Notes on a 63-residue minibinder for a periplasmic amino acid ABC transporter component

Target, the periplasmic component of an amino acid ABC-type transporter/signal transduction system from Gammaproteobacteria (possibly one domain of it): MMYRLTVLLFCFFIVQSAVAEQKAQSQLQISTPVWPGFTNADGTGAYADLFQLIYPKDQTELVWHFSNFGRAIHLVQQGKHHMVPGLSAYESGNEHQGLLLSAHPFDFDLIVAIYDPTHTAPPQLELLKQHKLAWDLAYDLHLVLGLPEKGYEVLDIKQGLELVKNRRVDIYLAEKSELHQYLKGEGAVQLQPLRYQEMLRDPIYLAFADNESGRLFKALWDKRFLSLYKTGQLKQFYQTYPQLTLPNLH
Starting binder: PDRYFRAYQRLRERRNIRIGLYFDDDDYYYLYYRFNGQRFYLYFDAADLSAADLAELRALARR

Structure prediction before any mutation:
């Protein structure tokens, strides 16, 4: 009787261990702003779906940490979270300390210059340094554009547009998809009489913590992103999201 | 200022989501919630919250 109970207890322990092992999944700690249409607060959006394509649900749980972009970067630099999306390769210095960029870009920031046409000629990329510039906090476009000075930093597009209208700055630099989301809402009237001109198509990367788990997730991303690219599956995915642009990985 | 205003507004509108409010030792408040089997954290700098802002967050977490 005691032998049979011992065998049953041992078999139960083995089954429980196997079930626990099968239910275990890694957790990817993502640090990001809420970017409407990309990283929504409910876990939907183009980036959310892309990340889950690369990190399948049966292997990886996505855990979302939403904060402003500067804090999101800082938390990954400190090793508190694994990954932050949307870093430019043009940035150098301290913004990349403690970070490992993905081997390839996964999307583009389309940088637009918003200006008052009664006051400023249509902006040209090469002449931006001649203007008083503004952009969103932590976007640090002076590093991306090679400008000698940091521009005026604002918290949102509404503030940026007001600075241009009030002639506090000549040009507000913004990401085109963020501008379009603003214009769909209450912002269409607030853009008038301002215009915008495309300046730069800036490739953007994922940035991973430079630690053991961050390097693991980076390696998984790089391998699977490239694999899906080579098979055409990544092209098919991007075609379902008009807000995404698939980089050329030649 | 838009401190994740759209995210906060969407959470306020969703009555079927249980939301907790916590204070992080790094001087952050955060909302914690689960949705569609996923976990979410929405952070606020404590220094950027007025007493009225914090009262609103506490009310959200108590509903």
């Amino acid at each position: 009787m005691m032998y049979r109970l011992t065998v049953l207890l041992f078999c139960f322990f083995i089954v429980q261990s196997a079930v626990a092992e099968q239910k275990a999944q890694s957790q990817l700690q993502i640090s990001t702003p809420v970017w409407p249409g990309f990283t929504n607060a409910d876990g939907t959006g183009a980036y959310a779906d892309l990340f889950q394509l690369i990190y399948p649900k049966d292997q990886t749980e996505l855990v979302w940490h939403f904060s402003n972009f500067g804090r999101a970067i800082h938390l990954v630099q400190q090793g508190k979270h694994h990954m932050v999306p949307g870093l430019s390769a043009y940035e150098s210095g301290n913004e990349h300390q403690g970070l490992l960029l993905s081997a390839h870009p996964f999307d583009f920031d389309l940088i637009v210059a918003i200006y008052d046409p009664t006051h400023t000629a249509p902006p040209q990329l090469e002449l931006l340094k001649q203007h008083k510039l503004a952009w969103d906090l932590a976007y640090d476009l002076h590093l991306v554009l090679g400008l000698p000075e940091k521009g005026y930093e604002v918290l949102d597009i509404k503030q940026g547009l007001e600075l241009v209208k009030n002639r506090r700055v000549d040009i507000y630099l913004a990401e085109k998809s963020e501008l379009h989301q603003y214009l769909k809402g209450e912002g269409a009237v607030q853009l008038q009489p301002l215009r915008y001109q495309e300046m730069l198509r800036d490739p953007i990367y994922l940035a991973f913590a430079d630690n053991e788990s961050g390097r693991l997730f980076k390696a998984l991303w790089d391998k699977r992103f490239l694999s899906l690219y080579k098979t055409g599956q990544l092209k098919q995915f991007y075609q379902t999201y008009p807000q995404l642009t698939l980089p050329n990985l030649h | 200022p838009d401190r994740y205003f759209r995210a906060y507004q969407r959470l306020r509108e969703r009555r079927n989501i249980r939301i907790g409010l916590y204070f992080d030792d790094d001087d952050y408040y955060y909302l914690y919630y689960r949705f569609n089997g996923q976990r979410f954290y929405l952070y606020f700098d404590a220094a950027d919250l007025s007493a009225a802002d914090l009262a609103e967050l506490r009310a959200l977490a108590r509903r």

Structures and outcomes here are all computed, none measured, so every statement about binding is a prediction from a model.

The site on the target has three parts. One is an exposed strand, Glu61 to Phe66, running into Ser67 and Asn68. Another is a pair of loops, Pro33 to Pro36 and Ala41 to Gly43. The third is a helix carrying Arg71 and Leu75. The starting binder lays its third strand along the target strand: the backbones of its Arg39, Tyr41 and Tyr43 hydrogen-bond to the backbones of target Trp64 and Phe66. Its first helix brings Tyr4 to Ser67 and Asn68, and Ala7 to Val34. This binder is the first parent, and each design below is compared with the parent of its moment.

In terms of binding, Leu42Ser/Tyr43Trp/Phe44Pro is predicted to be a large step backward from the parent, which stays. In the parent, Leu42 packs against target Phe66, Tyr43 hydrogen-bonds to His65 and rests on His65 and Ser67, and Phe44 only grazes Arg71. The model finds no pose it trusts for the variant, so there are no new contacts to read. Proline has no backbone N-H to donate, which may disturb the strand at 44, but the three swaps are not separated.

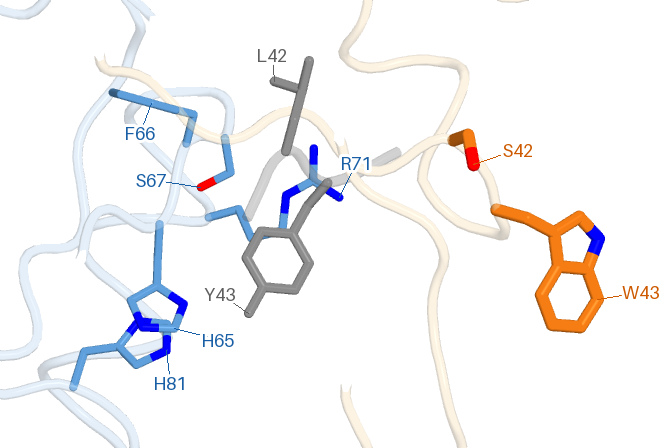
Tyr43Trp and Leu42Ser on the parent's pose, old side chains gray, new ones orange, and target residues including His65, Phe66 and Arg71 blue. The close-ups each come from a single predicted structure, whose polar contacts are dashed; the description keeps to bonds found in a majority of the models.

With Ala7Ile/Phe40Leu/Tyr41Ser, binding comes out much weaker than for the parent in the prediction, and the parent stays. Before the swaps, Ala7 touches target Val34, Phe40 covers Ala41, Asp42, Gly43, Trp64 and Phe66, and Tyr41 packs on Val63 and His65 while its backbone pairs with Trp64 and Phe66. Afterward the placement is too uncertain to interpret. Three contact residues change size at once, and nothing here says which one matters.

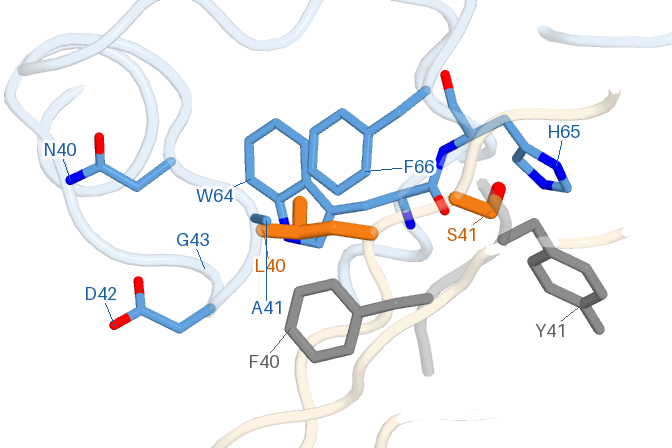
Phe40Leu and Tyr41Ser on the parent's pose, with target residues including Asp42, Trp64, His65 and Phe66.

Let's talk about Arg39Tyr/Phe40Tyr/Phe44Pro. It is predicted to hurt binding badly, and the parent stays. Arg39 is the busiest polar residue in the parent: it forms a salt bridge with target Glu61, hydrogen-bonds to Gln27, packs on Val63 and pairs by backbone with Trp64. The variant has no dependable pose. Tyrosine carries no positive charge to answer Glu61, a likely part of the loss, though the swaps at 40 and 44 came along with it.

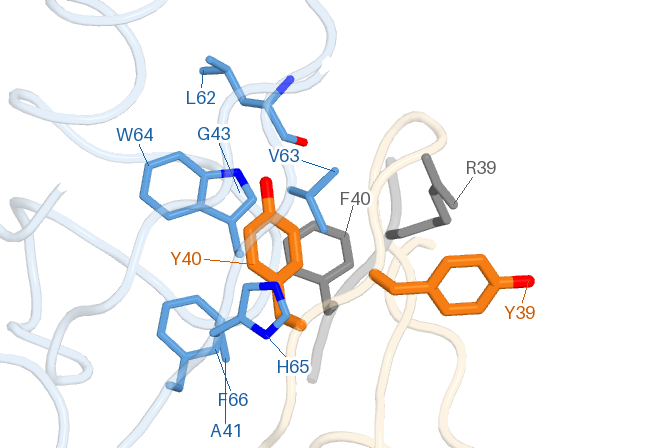
Arg39Tyr and Phe40Tyr on the parent's pose, with target residues including Val63, Trp64 and Phe66.

Given Phe35Ile/Tyr41Ser/Phe44Ile, the model would expect binding that is improved, and this design becomes the parent. Ile35 still packs on target Asp42, as Phe35 did. Ser41 gives up the tyrosine's packing on Val63 and His65, keeps the backbone pairing with Trp64 and Phe66, and adds a hydrogen bond to His65. Residue 44 has no steady contact with the target. Elsewhere Tyr4 now packs on Phe66 and Tyr43 on Arg71, while Tyr43 lets go of His65 and Asp26 loses its salt bridge with Lys80. The small serine may let its neighbors settle closer, but the credit is shared among three swaps.

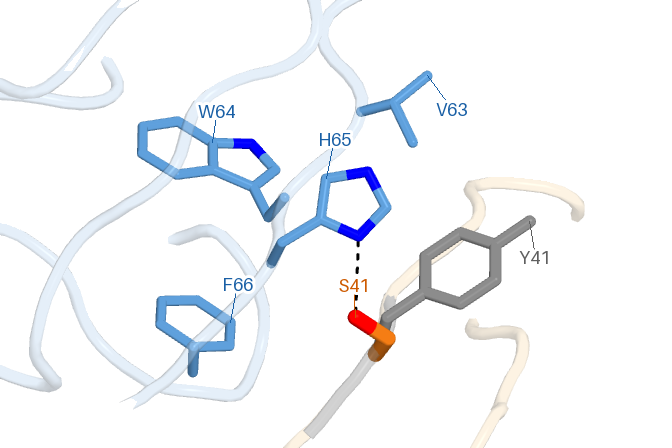
Tyr41Ser beside target Val63, Trp64, His65 and Phe66.

As a result of Ala7Ile/Ile19Met, predicted affinity increases, and the parent changes again. Ala7 had no steady contact in this parent; Ile7 packs on target Val34. Residue 19 sits in a loop away from the target before and after. Tyr4 gains a side-chain hydrogen bond to the backbone of Val34 and loses its packing on Asn68. A larger greasy side chain facing a valine is a plausible source of the gain, though Ile19Met is not ruled out.

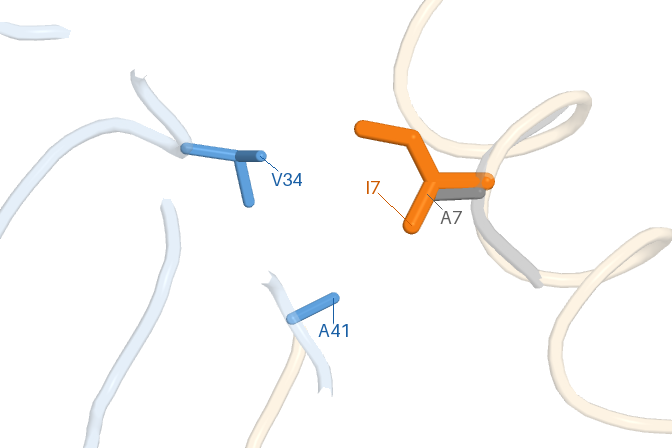
Ala7Ile beside target Val34 and Ala41.

In terms of binding, Tyr8Phe/Phe40Leu is predicted to be a large step backward from the parent, which stays. Tyr8, on the first helix, has no steady target contact in either form. Leu40 keeps the packing on target Asp42, Trp64 and Phe66 and drops only Gly43. Arg39 gains packing on Val63, and Leu11 loses Ala41. Changes this small do not explain so large a drop, and the two swaps are not separated.

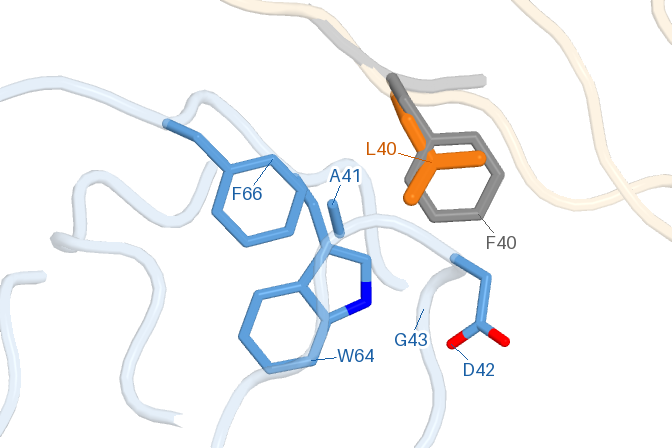
Phe40Leu beside target Ala41, Asp42, Gly43, Trp64 and Phe66.

With Tyr4Lys/Tyr33Ile/Arg39Lys, binding comes out much weaker than for the parent in the prediction, and the parent stays. Tyr4's side chain hydrogen-bonds to the backbone of target Val34 and Ser67, and its ring packs on Val34, Phe66 and Ser67. Tyr33's side chain hydrogen-bonds to the backbone of Ala41, and Arg39 holds Glu61. The model cannot place the variant reliably. Isoleucine's side chain cannot hydrogen-bond and lysine has no ring, so two anchors probably suffer together; their shares are unknown.

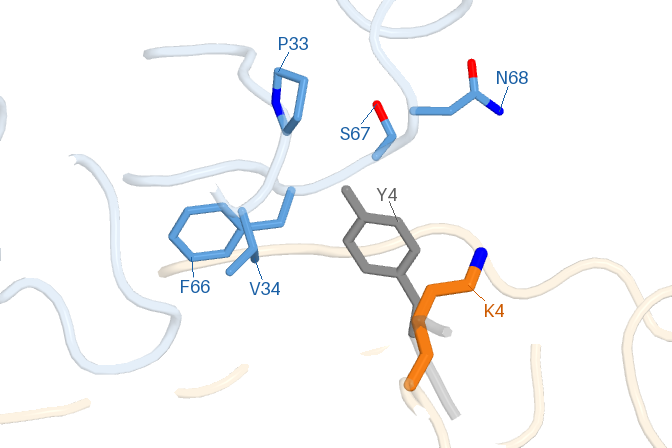
Tyr4Lys on the parent's pose, with target residues including Val34, Phe66 and Ser67.

Let's talk about Ile35Gln/Phe40Leu. It is predicted to hurt binding badly, and the parent stays. Ile35 packs on target Asp42, and Phe40 lies over Asp42, Gly43, Trp64 and Phe66. The variant's pose is not trustworthy, so the fate of these contacts is unknown. Glutamine is polar where isoleucine is greasy, which may weaken the packing, but the pair was tried only together.

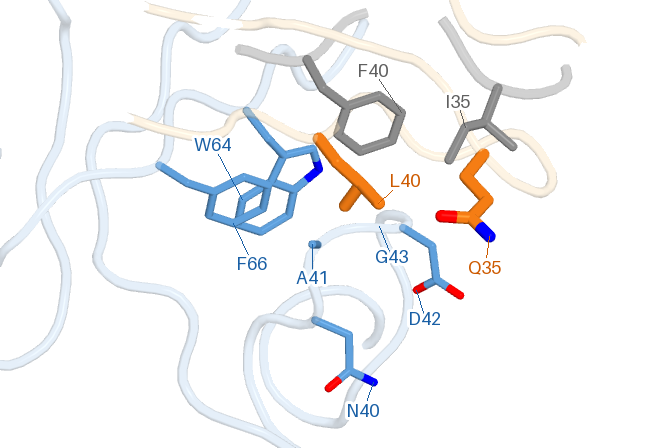
Ile35Gln and Phe40Leu on the parent's pose, with target residues including Asp42, Gly43, Trp64 and Phe66.

Given Tyr4Ala/Tyr8Phe, the model would expect binding that is diminished, and the parent stays. Ala4 has no steady contact where Tyr4 had bonded to the backbone of target Val34 and Ser67 and packed on Val34, Phe66 and Ser67. Arg3 also loses its hydrogen bond to the backbone of Val34, and Tyr43 its hydrogen bond to Arg71. Alanine has neither ring nor hydroxyl, which fits the loss; Phe8 still touches nothing steadily.

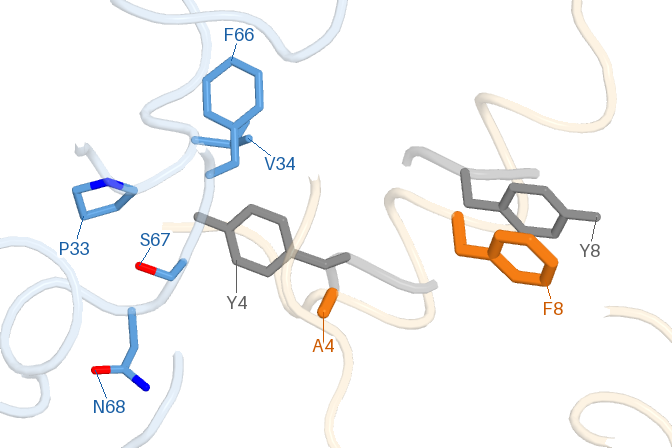
Tyr4Ala and Tyr8Phe, with target residues including Val34, Phe66 and Ser67.

As a result of Tyr30Glu/Phe40Leu/Ala52Glu, predicted affinity holds, and the parent stays. Tyr30 brushes target His81, and Glu30 brushes His65 instead. Leu40 again keeps Asp42, Trp64 and Phe66 without Gly43, and residue 52 is off the interface. Tyr4 gains Asn68, Tyr28 gains Arg71 and Tyr43 gains Leu75. In exchange, Gln38 loses a hydrogen bond to the backbone of Leu62, Leu42 loses Phe66 and Tyr43 loses its hydrogen bond to Arg71. Gains and losses seem roughly to cancel.

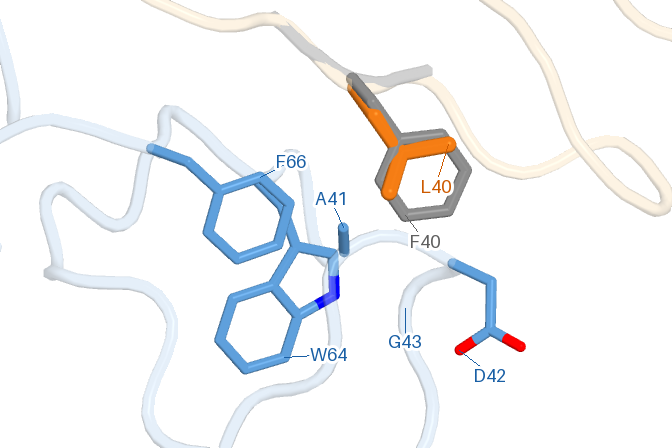
Phe40Leu beside target Ala41, Asp42, Gly43, Trp64 and Phe66.

In terms of binding, Asp25Glu/Ile35Phe/Arg39Pro is predicted to be a large step backward from the parent, which stays. Asp25 is a loop residue with no steady contact, Ile35 packs on target Asp42, and Arg39 has both its salt bridge with Glu61 and its backbone pairing with Trp64. No believable pose comes back. Proline has neither the charge nor a backbone N-H, so Arg39Pro is the likeliest culprit, though not an isolated one.

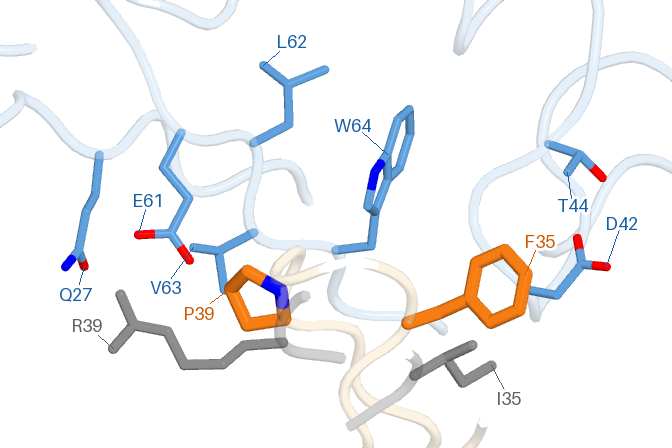
Arg39Pro and Ile35Phe on the parent's pose, with target residues including Asp42, Glu61 and Trp64.

With Tyr33Trp/Ser41Thr/Leu42Trp, binding comes out much weaker than for the parent in the prediction, and the parent stays. Tyr33 holds the backbone of target Ala41, Ser41 bonds to His65 and Leu42 packs on Phe66. What replaces these contacts cannot be said, since the variant has no secure placement. Tryptophan is far bulkier than leucine and may not fit at 42, but any of the three swaps could be at fault.

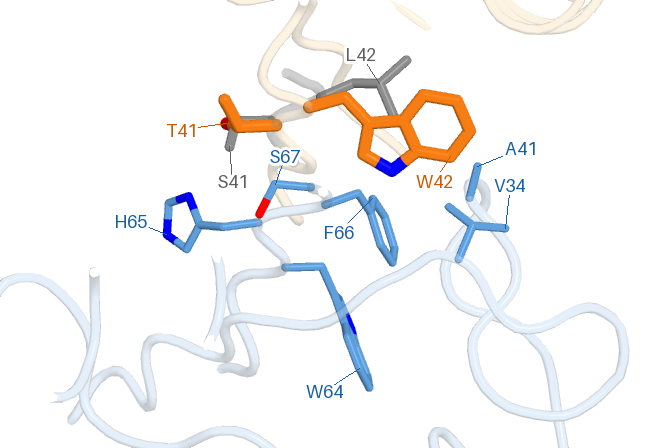
Ser41Thr and Leu42Trp on the parent's pose, with target residues including Trp64, His65 and Phe66.

Let's talk about Ser41Tyr/Leu54Ile. It is predicted to hurt binding, and the parent stays. Tyr41 packs on target Val63 and His65 and keeps the backbone pairing, but the serine's hydrogen bond to His65 is gone. Tyr28 gains Arg71, Arg39 gains Val63 and Tyr43 gains a hydrogen bond to His65; Tyr4 loses Phe66 and Tyr43 loses its hydrogen bond to Arg71. Residue 54 is off the interface. More packing at 41 does not help here, perhaps because the larger ring crowds its neighbors.

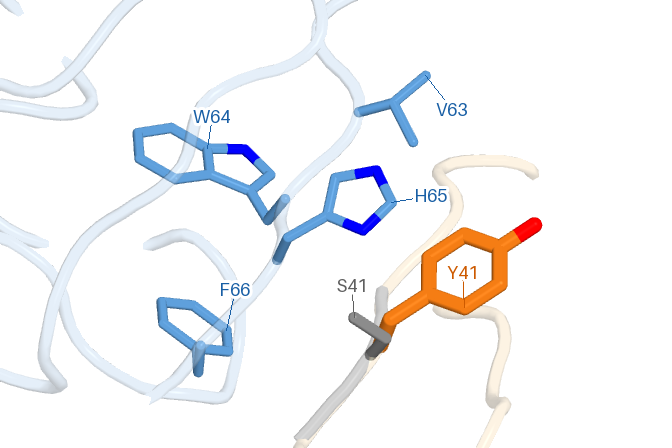
Ser41Tyr beside target Val63, Trp64, His65 and Phe66.

Given Ile7Val/Arg39Ser/Phe40His/Leu42Asn, the model would expect binding that is greatly diminished, and the parent stays. The parent's contacts at stake are Ile7 on target Val34, Arg39 with Glu61 and Trp64, Phe40 over Asp42, Gly43, Trp64 and Phe66, and Leu42 on Phe66. The variant's position is left unresolved. Serine cannot replace arginine's charge, and asparagine is polar where leucine is greasy; either could contribute.

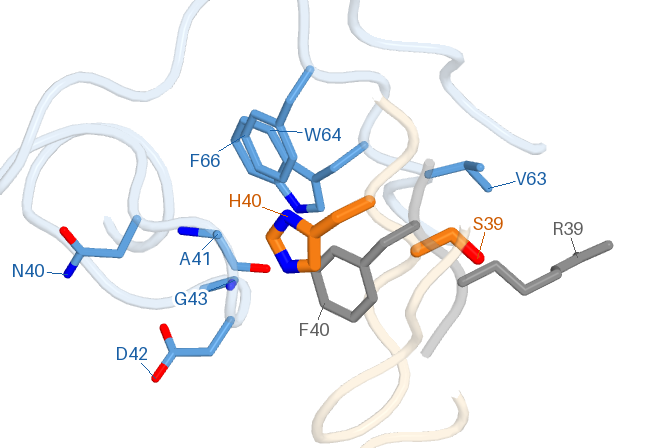
Arg39Ser and Phe40His on the parent's pose, with target residues including Asp42, Val63, Trp64 and Phe66.

As a result of Arg14Trp/Phe40Met, predicted affinity decreases sharply, and the parent stays. Arg14 forms a salt bridge with target Asp42, which Trp14 only grazes. Met40 keeps Asp42, Trp64 and Phe66 and drops Gly43. Tyr4 gains Asn68, Tyr28 gains Arg71 and Tyr43 gains Leu75, while Leu11 loses Ala41 and Tyr43 its hydrogen bond to Arg71. Tryptophan has no charge to offer Asp42, which may explain part of the drop.

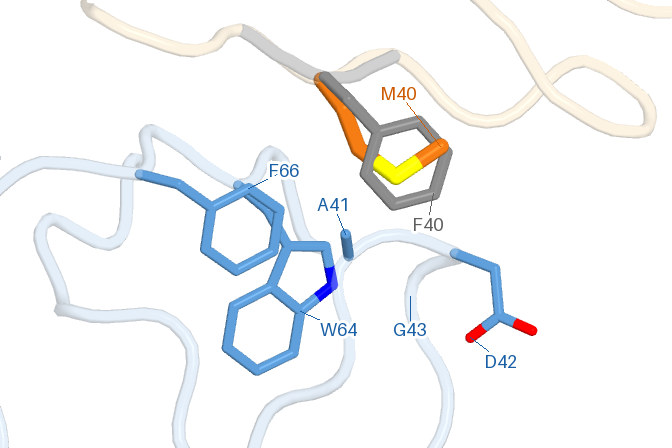
Phe40Met beside target Ala41, Asp42, Gly43, Trp64 and Phe66.

In terms of binding, Arg15Pro/Tyr30Glu/Phe40Leu/Ala51Pro is predicted to be an improvement over the parent, and it takes the parent's place. Neither proline touches the target. Glu30 brushes His65, and Leu40 keeps target Asp42, Trp64 and Phe66. Tyr4 gains Asn68, Tyr28 gains Arg71 and Tyr43 gains Leu75; Leu42 loses Phe66 and Tyr43 its hydrogen bond to Arg71. Tyr30Glu and Phe40Leu also appeared in the design that held level with Ala52Glu, so the prolines, which stiffen a chain, may supply the difference. That is not isolated.

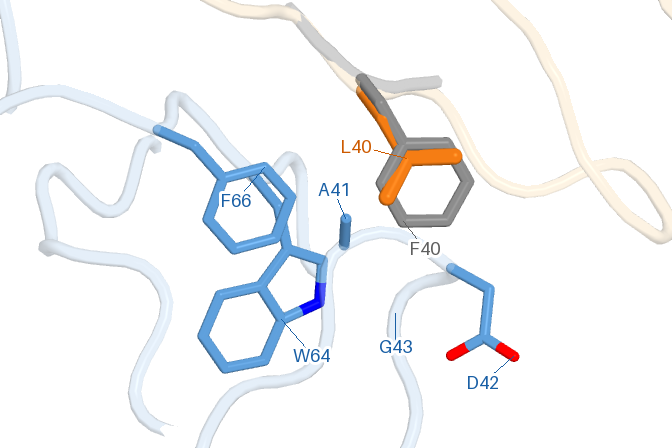
Phe40Leu beside target Ala41, Asp42, Gly43, Trp64 and Phe66.

With Tyr4Ala/Tyr8Phe, now made on the new parent, binding comes out weaker than for the parent in the prediction, and the parent stays. Tyr4 had added target Asn68 to its contacts; Ala4 has none that is steady. Pro1 now packs on Trp35, and Asp2 packs on Pro36 and pairs by backbone with Val34, but Arg3 loses the backbone of Val34 and Leu11 loses Ala41. The new contacts at the chain's start apparently do not make up for the missing tyrosine.

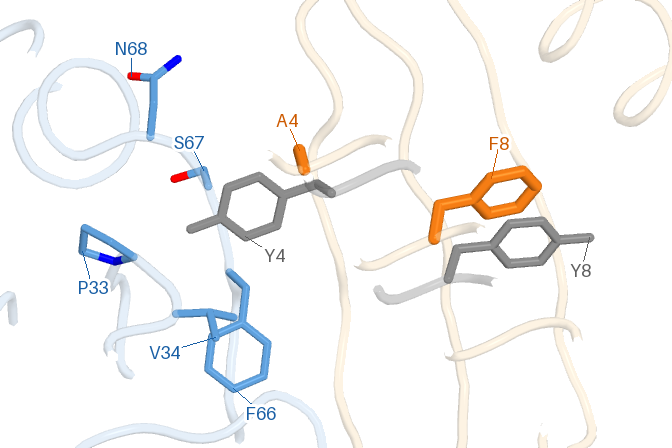
Tyr4Ala and Tyr8Phe, with target residues including Val34, Phe66, Ser67 and Asn68.

Let's talk about Tyr28Glu/Arg39Lys. It is predicted to hurt binding badly, and the parent stays. Tyr28 packs on target Arg71; Arg39 has its salt bridge with Glu61, packing on Val63 and backbone pairing with Trp64. The model offers no pose firm enough to read. Lysine keeps the positive charge but has fewer N-H groups than arginine, so charge alone may not be enough at 39. Losing the ring at 28 could matter as well.

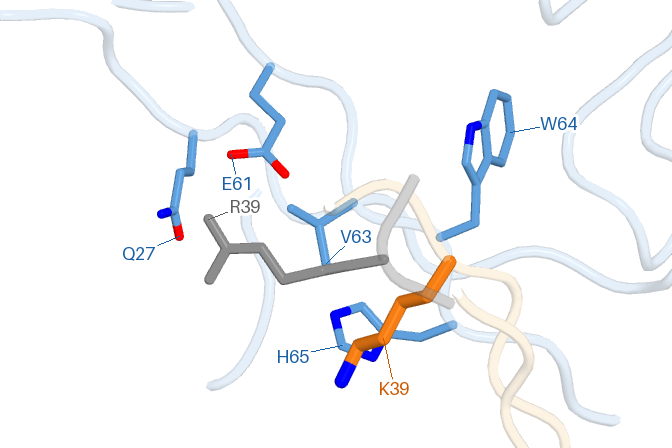
Arg39Lys on the parent's pose, with target residues including Glu61, Val63 and Trp64.

The best design overall is therefore the one that brought in Arg15Pro/Tyr30Glu/Phe40Leu/Ala51Pro on top of Phe35Ile/Tyr41Ser/Phe44Ile and Ala7Ile/Ile19Met. Its predicted binding is far better than the starting binder's.

Final binder: PDRYFRIYQRLRERPNIRMGLYFDDDDYYELYYRINGQRLSLYIDAADLSPADLAELRALARR

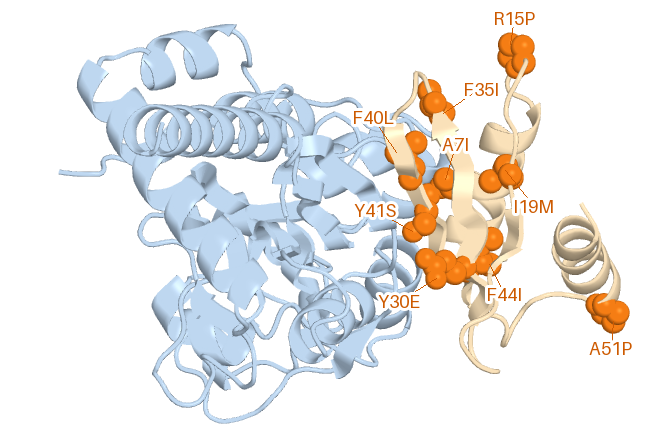
The whole final complex, target pale blue and binder pale orange, with side chains that differ from the start as orange spheres.

What the predictions favor for this target is a binder strand paired with the target strand at Trp64 and Phe66, flanked by a helix that reaches Val34 and Ser67. At 39 they favor arginine, facing Glu61: tyrosine, lysine, proline and serine all came with large losses, though always beside other swaps. At 4 they favor tyrosine, whose ring and hydroxyl serve Val34, Phe66 and Ser67; alanine lost ground in two different parents, each time with Tyr8Phe. At 7, a greasy isoleucine suits Val34.

Position 41 favors a small serine next to His65, since binding was predicted to improve when it arrived and to weaken when tyrosine returned, both times in company. Position 40 needs a greasy side chain over Asp42, Trp64 and Phe66. Leucine can serve there, but its results ranged from a large loss to a gain depending on its partners. Tyr33, which holds the backbone of Ala41, and Tyr43, which packs near Arg71 and Leu75, are best left alone, as every set that changed either one fared much worse.

Things to avoid are proline within the third strand, uncharged replacements for Arg39, and several contact swaps at once. Trading Arg14 for tryptophan also looks risky, although the final design no longer shows a clear salt bridge there. Ala7Ile, Phe40Leu and Tyr41Ser failed badly as a trio in the starting binder, yet all three are in the final design, so a swap is best judged in the background where it will be used.